# Varying a minibinder against a YdhG-like protein

The target is a YdhG-like domain-containing protein from Bacteroidota.

Target sequence: MTNVDAYITNIEGTQGEIMTVLNDIIMNNDRMESKLRYGIPFYFQKSWVCYLNPLKMGGIELCFLRAIELSNENGLLDFKKRKQVAGITYSSLEDINLTHLIPVIQEALILDESVKYESKRNK

Starting binder: MDLEDRIVEAFARNLEPLVRAMRLIARRARENGLRRELQRFRKSFFDLFRAGNNREEKIRYARRIVRRAERDFGLTLEEIEETL

Folding the sequences together gives this model.
């Protein structure tokens, strides 16, 4: 049992339900691994790909660390005031649309496999 | 209509009880060290969620989920019914 699995099962209400579904969608990629970082679920293959951020007002933001390198073809990724990271905000289970979400995840995985992630943390 | 059929219909129709069942299964798996079983089960959930509006596939995958919950995680139909 991963630490992320334990974390998610202990989150009550709609946030826990959304995290459960998003975690399962993300982890349906054979090489994807999960780990708690900064107290929340992070997901990686060769490098960090995405994370689940519970929002103080409710809901979950699924954030992609290299979002600025993604196409954002459907306009789902919201940068807010961030430069590299953008996410999709889910307020209910009905907000989760696999037709739109899966291509974003797949593009992020292709990016992770084919283009080296140059993170400033290595400086 | 028997209890299994009622649960299967509910899971095929409504996402909320299905997600509650997944959380129950994850808790049981944690309690009994069933990590590999949980990973295999997640694929079954993904298949159901991915079925979209195809009712026939939803029923088929929902029944698989219920039977695997019993066989692989030791849940009774009565325990699963509590998620409805």
């Amino acid at each position: 049992m991963t630490n992320v699995d334990a974390y998610i099962t202990n989150i009550e209400g709609t946030q826990g339900e959304i995290m459960t579904v998003l975690n399962d969608i993300i982890m349906n990629n054979d090489r994807m691994e999960s780990k708690l970082r900064y107290g929340i679920p992070f997901y990686f293959q060769k490098s960090w790909v995405c994370y689940l951020n519970p929002l103080k007002m409710g809901g979950i933001e699924l954030c992609f660390l290299r979002a600025i390198e993604l196409s954002n073809e459907n306009g789902l990724l919201d940068f807010k005031k961030r430069k590299q990271v953008a996410g999709i905000t889910y307020s209910s289970l009905e907000d989760i649309n696999l037709t739109h979400l899966i291509p974003v995840i797949q593009e992020a995985l292709i990016l992770d496999e084919s283009v080296k992630y140059e993170s400033k943390r290595n400086k | 209509m028997d209890l299994e059929d009622r649960i299967v219909e509910a899971f095929a129709r409504n996402l909320e009880p299905l997600v509650r069942a997944m959380r129950l299964i994850a808790r049981r798996a944690r309690e009994n060290g069933l990590r590999r079983e949980l990973q295999r089960f997640r694929k079954s959930f993904f298949d159901l969620f991915r079925a979209g509006n195809n009712r026939e596939e939803k029923i088929r995958y929902a029944r698989r989920i219920v039977r695997r919950a019993e066989r692989d995680f030791g849940l009774t139909l009565e325990e699963i019914e509590e998620t409805l």

Every structure and binding outcome here is a computed prediction, and nothing has been measured.

1. Q: Do the swaps E16M, R20E, L38R and F46L together tend to improve or spoil binding? A: They are predicted to spoil it, so the starting design remains the parent, the best design so far. In the parent, binder E16 rests against target L93, L38 against target M1, and F46 against target I25 and N28, while R20 grazes target E17. The variant cannot be placed reliably on the target. A charge at 38 and a smaller side chain at 46 could both cost hydrophobic contact, but no single swap can be blamed.

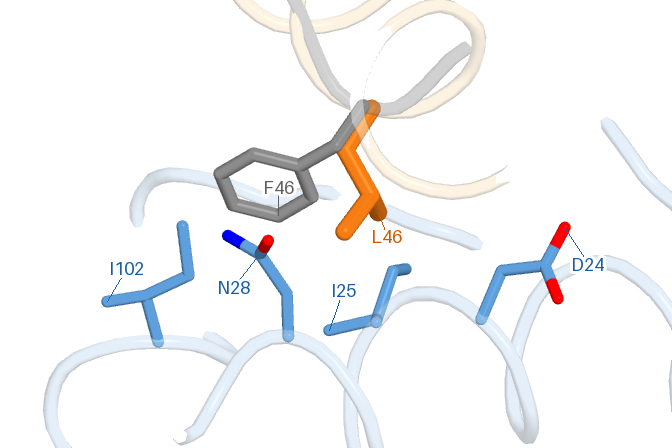
F46L laid onto the parent's pose near target D24, I25, N28 and I102, with the old side chain gray, the new one orange and target residues blue. Each close-up shows one of several predicted models, with close polar atoms joined by dashes; the description keeps to bonds found in a majority of the models.

2. Q: Does the variant with R23P, R27K, F49Y and R50I bind less well than the parent? A: Yes, it is predicted to bind less well. The parent's R23 hydrogen-bonds to target T20 and to the target backbone at I8, T9, I11 and G16. Binder R27 brushes target T9, and F49 and R50 both meet target L98. Proline cannot donate those hydrogen bonds and tends to disrupt helices, making R23P the leading suspect, though the swaps come together and the variant's placement is uncertain.

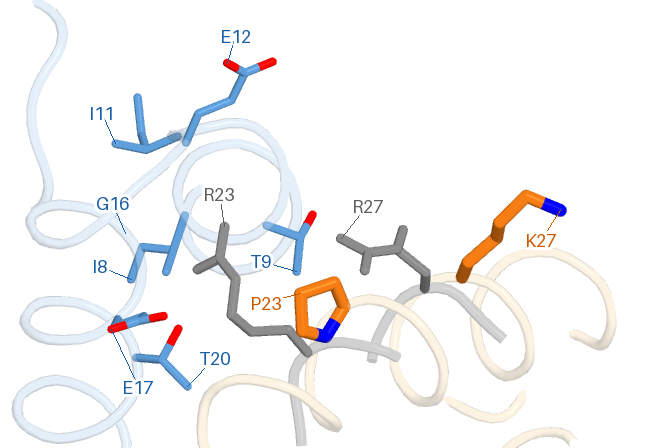
R23P and R27K overlaid on the parent's pose, with target residues including I8, T9, I11, G16 and T20.

3. Q: Suppose F45D is introduced into the binder. What happens to binding? A: It is expected to weaken. F45, on the binder's third helix, only skims target V21 and D24, yet with aspartate there the model finds no convincing bound arrangement. A negative charge probably sits badly between a hydrophobic valine and another acid.

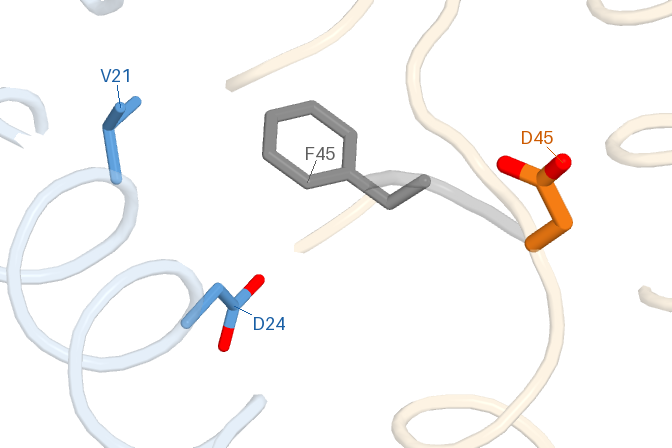
F45D overlaid on the parent's pose beside target V21 and D24.

4. Q: Does R42T tend to help or hurt binding? A: It hurts, according to the prediction. Binder R42 forms salt bridges with target D5 and D24 and lies against the latter. Threonine is short and neutral, so it presumably cannot replace either the reach or the charge, and the variant has no dependable pose.

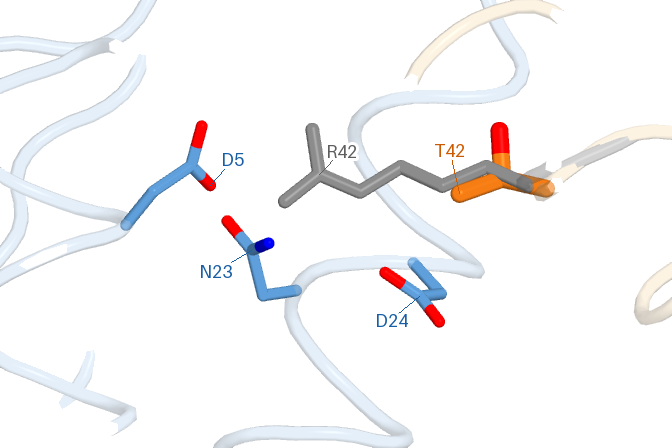
R42T overlaid on the parent's pose beside target D5, N23 and D24.

5. Q: Does the variant with L15F and F46Q bind less well than the parent? A: Yes, its computed binding is weaker. In the parent, binder L15 leans on target L93, and F46 on target I25 and N28. The variant's own contacts are uncertain. The larger ring at 15 may crowd its neighbor, or polar glutamine may be a poor cover for target I25.

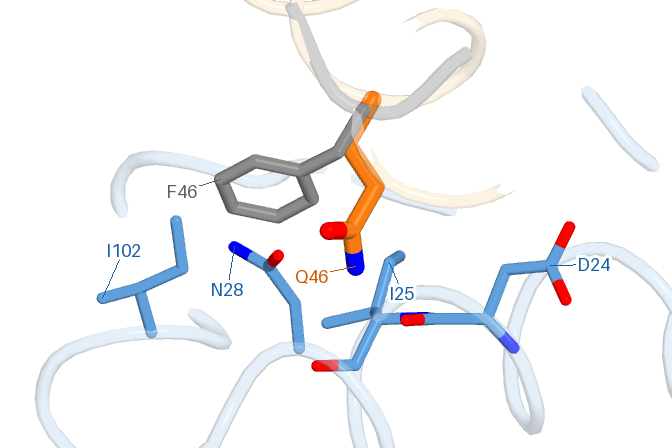
F46Q overlaid on the parent's pose beside target D24, I25, N28 and I102.

6. Q: Suppose the binder carries R42N. How does binding respond? A: It weakens in the model, and the starting design is still the parent. Asparagine can hydrogen-bond, but like threonine it lacks the length and charge with which arginine links target D5 and D24. Again no trustworthy pose emerges, suggesting that polarity alone is not enough here.

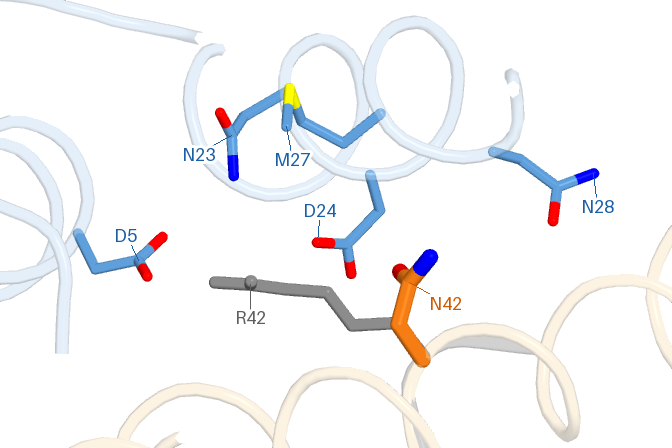
R42N overlaid on the parent's pose beside target D5, N23, D24, M27 and N28.

7. Q: Does R30L tend to improve or spoil binding? A: It improves predicted binding by a large margin, and this variant becomes the parent. On the binder's second helix, R30 lies against target M1 and A6. Leucine keeps both contacts and adds target T9. This largely nonpolar patch probably prefers a hydrophobic side chain to a charge that must be partly stripped of water. The gain comes even though binder R42 loses its salt bridge to target D24.

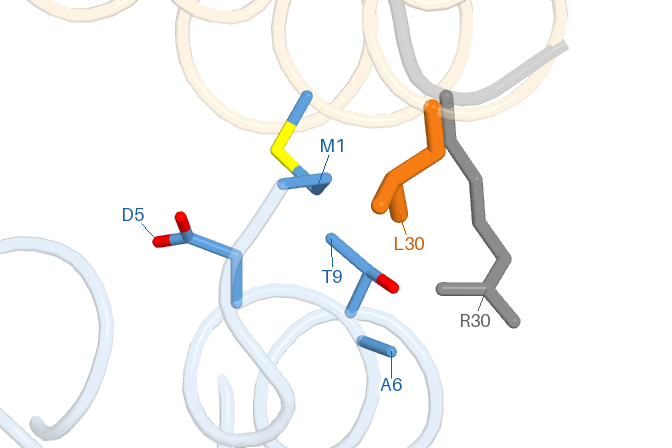
R30L with target M1, D5, A6 and T9.

8. Q: Does the variant with L34Y and R42Q bind less well than the new parent? A: Yes, it is modelled as weaker. Binder L34, in a loop, just reaches target M1, whereas tyrosine makes no lasting contact. R42 pairs with target D5 and rests on target D24, while glutamine only brushes those acids and target N23. The lost salt bridge is the likelier cause, given the other swaps at 42, though L34Y may contribute.

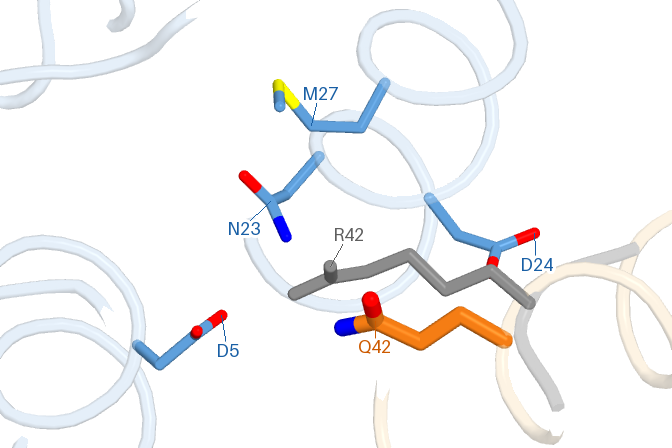
R42Q with target D5, N23, D24 and M27.

9. Q: Suppose R35A and R50K go in together. What happens to binding? A: It is predicted to improve, and both swaps are carried forward. Alanine at binder position 35 keeps the arginine's contact with target M1. At 50, light contact with target L98 and I102 narrows to L98 alone. Elsewhere, binder R27 gains a hydrogen bond to the backbone of target T9. Removing another charge near target M1 may help, but neither swap is tested alone.

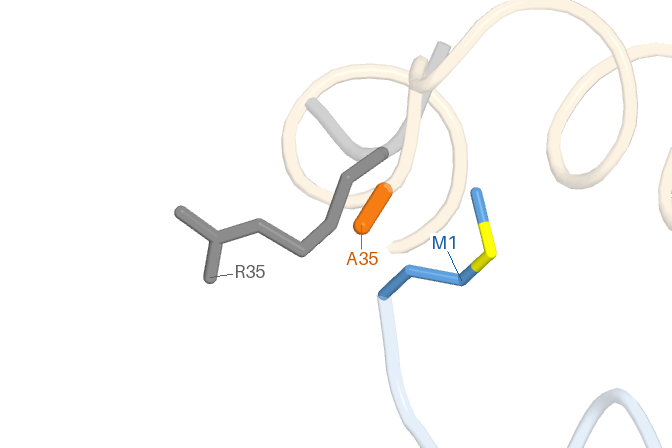
R35A with target M1.

10. Q: Does F41V tend to strengthen or weaken binding? A: In the prediction it seems to do neither, so the parent stays. Neither side chain holds a contact with the target. Nearby changes may cancel out: for example, binder R42 regains its salt bridge to target D24 and F45 settles against target V21, while binder M22 leaves target T20 and D24.

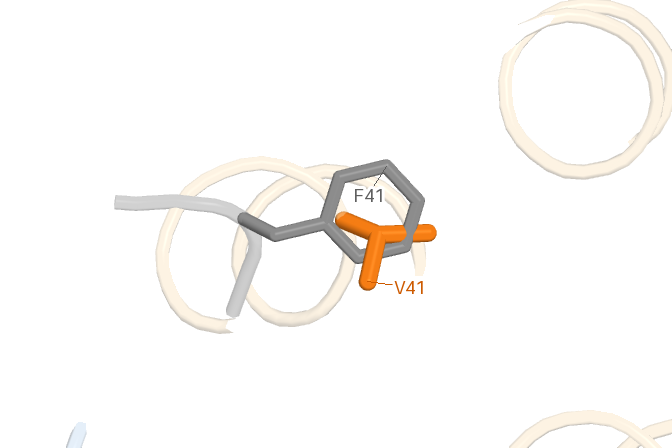
F41V, with no target residue close enough to be drawn.

11. Q: Does the variant with L30W and K43T bind less well than the parent? A: Yes, weaker binding is predicted. Binder L30 fits against target M1, D5, A6 and T9, and tryptophan keeps only M1 and A6. Binder position 43 grazes target N28 with either side chain. The bulky ring may fit this patch less snugly than leucine, although K43T could share the blame.

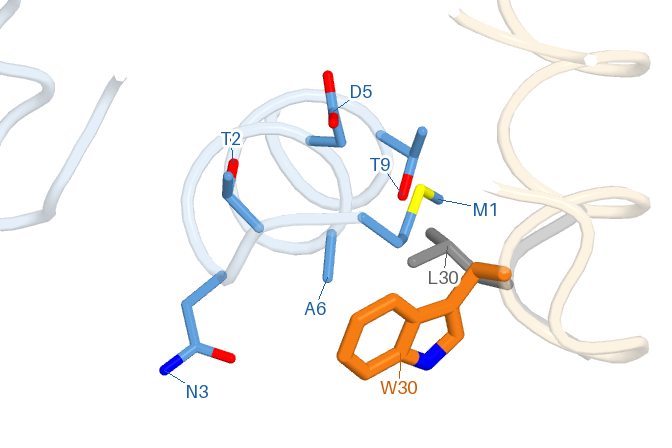
L30W with target M1, T2, N3, D5, A6 and T9.

12. Q: Suppose L48F and K50A are introduced. What becomes of binding? A: Little change is expected, and the parent is kept. Binder position 48 has no persistent target contact before or after, and alanine at 50 skims target L98 as lysine does. Small shifts elsewhere include a restored salt bridge from binder R42 to target D24 and lost contact between binder L30 and target T9. The lysine's charge appears dispensable.

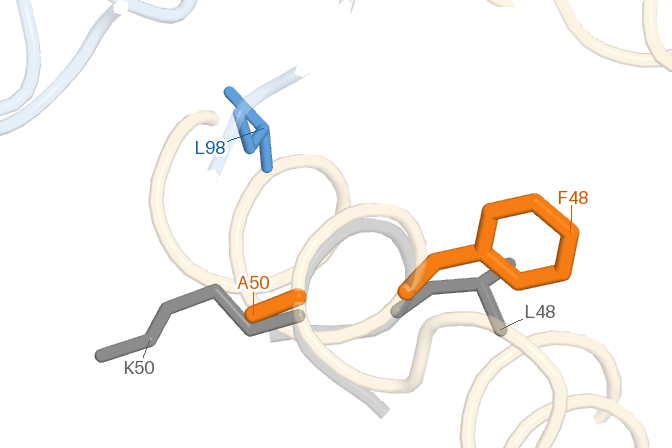
K50A and L48F with target L98.

13. Q: Does N53D tend to improve or spoil binding? A: It seems to do neither in the model, so it is not adopted. This binder loop position makes no stable contact with the target as either amide or acid, which probably explains the tolerance. Binder R27 loses its hydrogen bond to the backbone of target T9 at no evident cost.

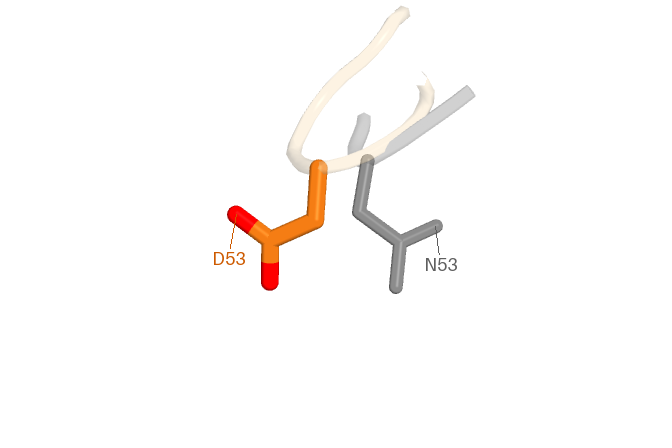
N53D, with no target residue near enough to show.

14. Q: Does the variant with D2S, F41V, L48F and F49L bind less well than the parent? A: No, it is predicted to bind better, and it becomes the parent with all four swaps. Only position 49 has steady target contacts: phenylalanine lies on target V21 and L98, and leucine on I25 and L98. Binder R42 also regains its salt bridge to target D24, while binder M22 loses contact with target T20 and D24. Since F41V and L48F appeared in earlier neutral variants, a better fit of leucine is plausible, but D2S or the combination could matter too.

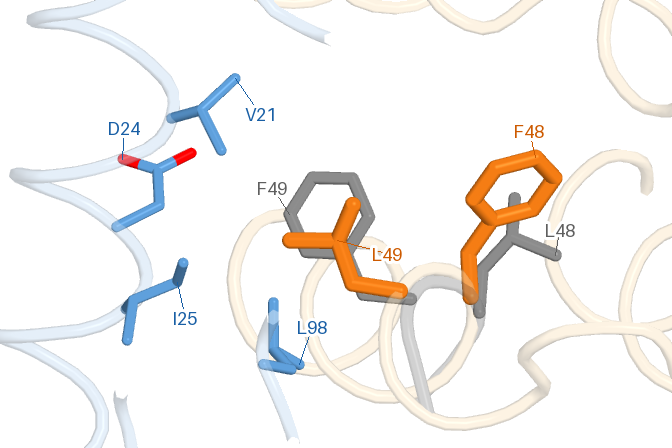
F49L and L48F with target V21, D24, I25 and L98.

15. Q: Suppose R20A, R27H, A35M and L49F are made together. What happens to binding? A: It is expected to weaken, so the parent stands. Alanine at 20 loses a faint contact with target E17, histidine at 27 loosens the contact with target T9, and methionine at 35 still meets target M1. Phenylalanine at 49 adds target V21 and I96 to leucine's I25 and L98. Broader contact there does not ensure a better design, and the contacts do not single out a cause.

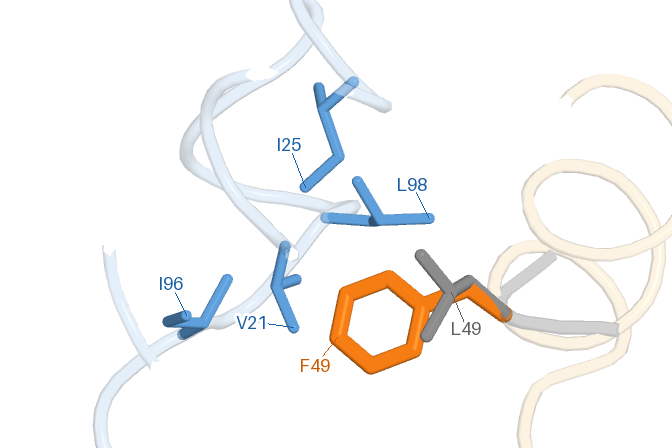
L49F with target V21, I25, I96 and L98.

16. Q: Does F46I tend to help or hurt binding? A: Neither, as far as the prediction shows, and the parent is retained. Isoleucine keeps the ring's contacts with target I25 and N28 and trades target I102 for D24, while binder R20 gains a salt bridge to target E17. An aromatic ring therefore seems unnecessary at 46 in this parent.

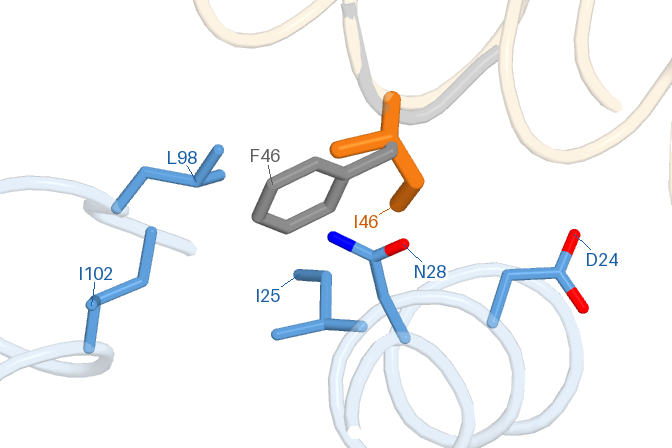
F46I with target D24, I25, N28, L98 and I102.

The best design overall is variant 14, which differs from the start by D2S, R30L, R35A, F41V, L48F, F49L and R50K. It is predicted to bind far better than the start, and its interface is modelled with confidence.

Final binder: MSLEDRIVEAFARNLEPLVRAMRLIARRALENGLARELQRVRKSFFDFLKAGNNREEKIRYARRIVRRAERDFGLTLEEIEETL

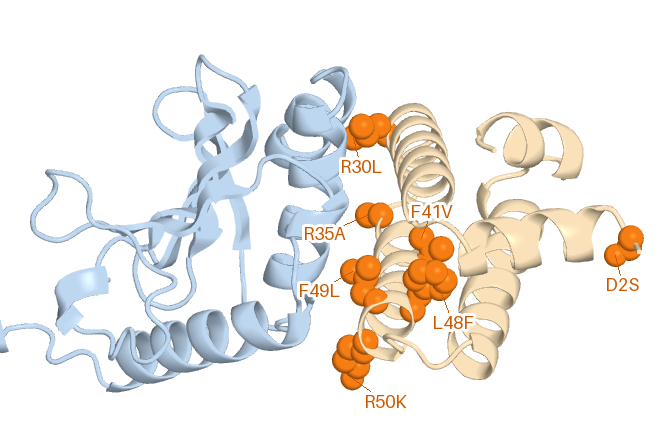
The whole final complex, with the target pale blue, the binder pale orange and the side chains that differ from the start as orange spheres.

So what does this target want from a binder? Most clearly, the predictions favor a medium-sized hydrophobic side chain at binder position 30, where leucine covers target M1, D5, A6 and T9. Binder A35 and L38 join it around target M1. They also favor keeping two binder arginines. R42 reaches target D5 and D24, and every variant with a neutral replacement fares worse. R23 hydrogen-bonds to the target backbone and T20, though its importance is inferred mainly from those contacts.

The rest of the modelled interface is largely hydrophobic. Binder L15 and V19 meet target L93, V19 and F45 meet target V21, and F46 and L49 share target I25, with L49 extending to target L98. Isoleucine serves about as well as phenylalanine at 46, while the support for leucine at 49 comes only from combined swaps. Binder K43 adds a salt bridge to target D30, and binder positions 41, 48, 50 and 53 appear to have some latitude.

The predictions argue against an acid at binder position 45 and shorter, neutral side chains at 42. More tentatively, because these swaps come with others, they disfavor proline at 23, tryptophan at 30, arginine at 38 and glutamine at 46. Above all, they favor facing the target's patch around M1 and A6 with leucine at 30 in place of a charged arginine.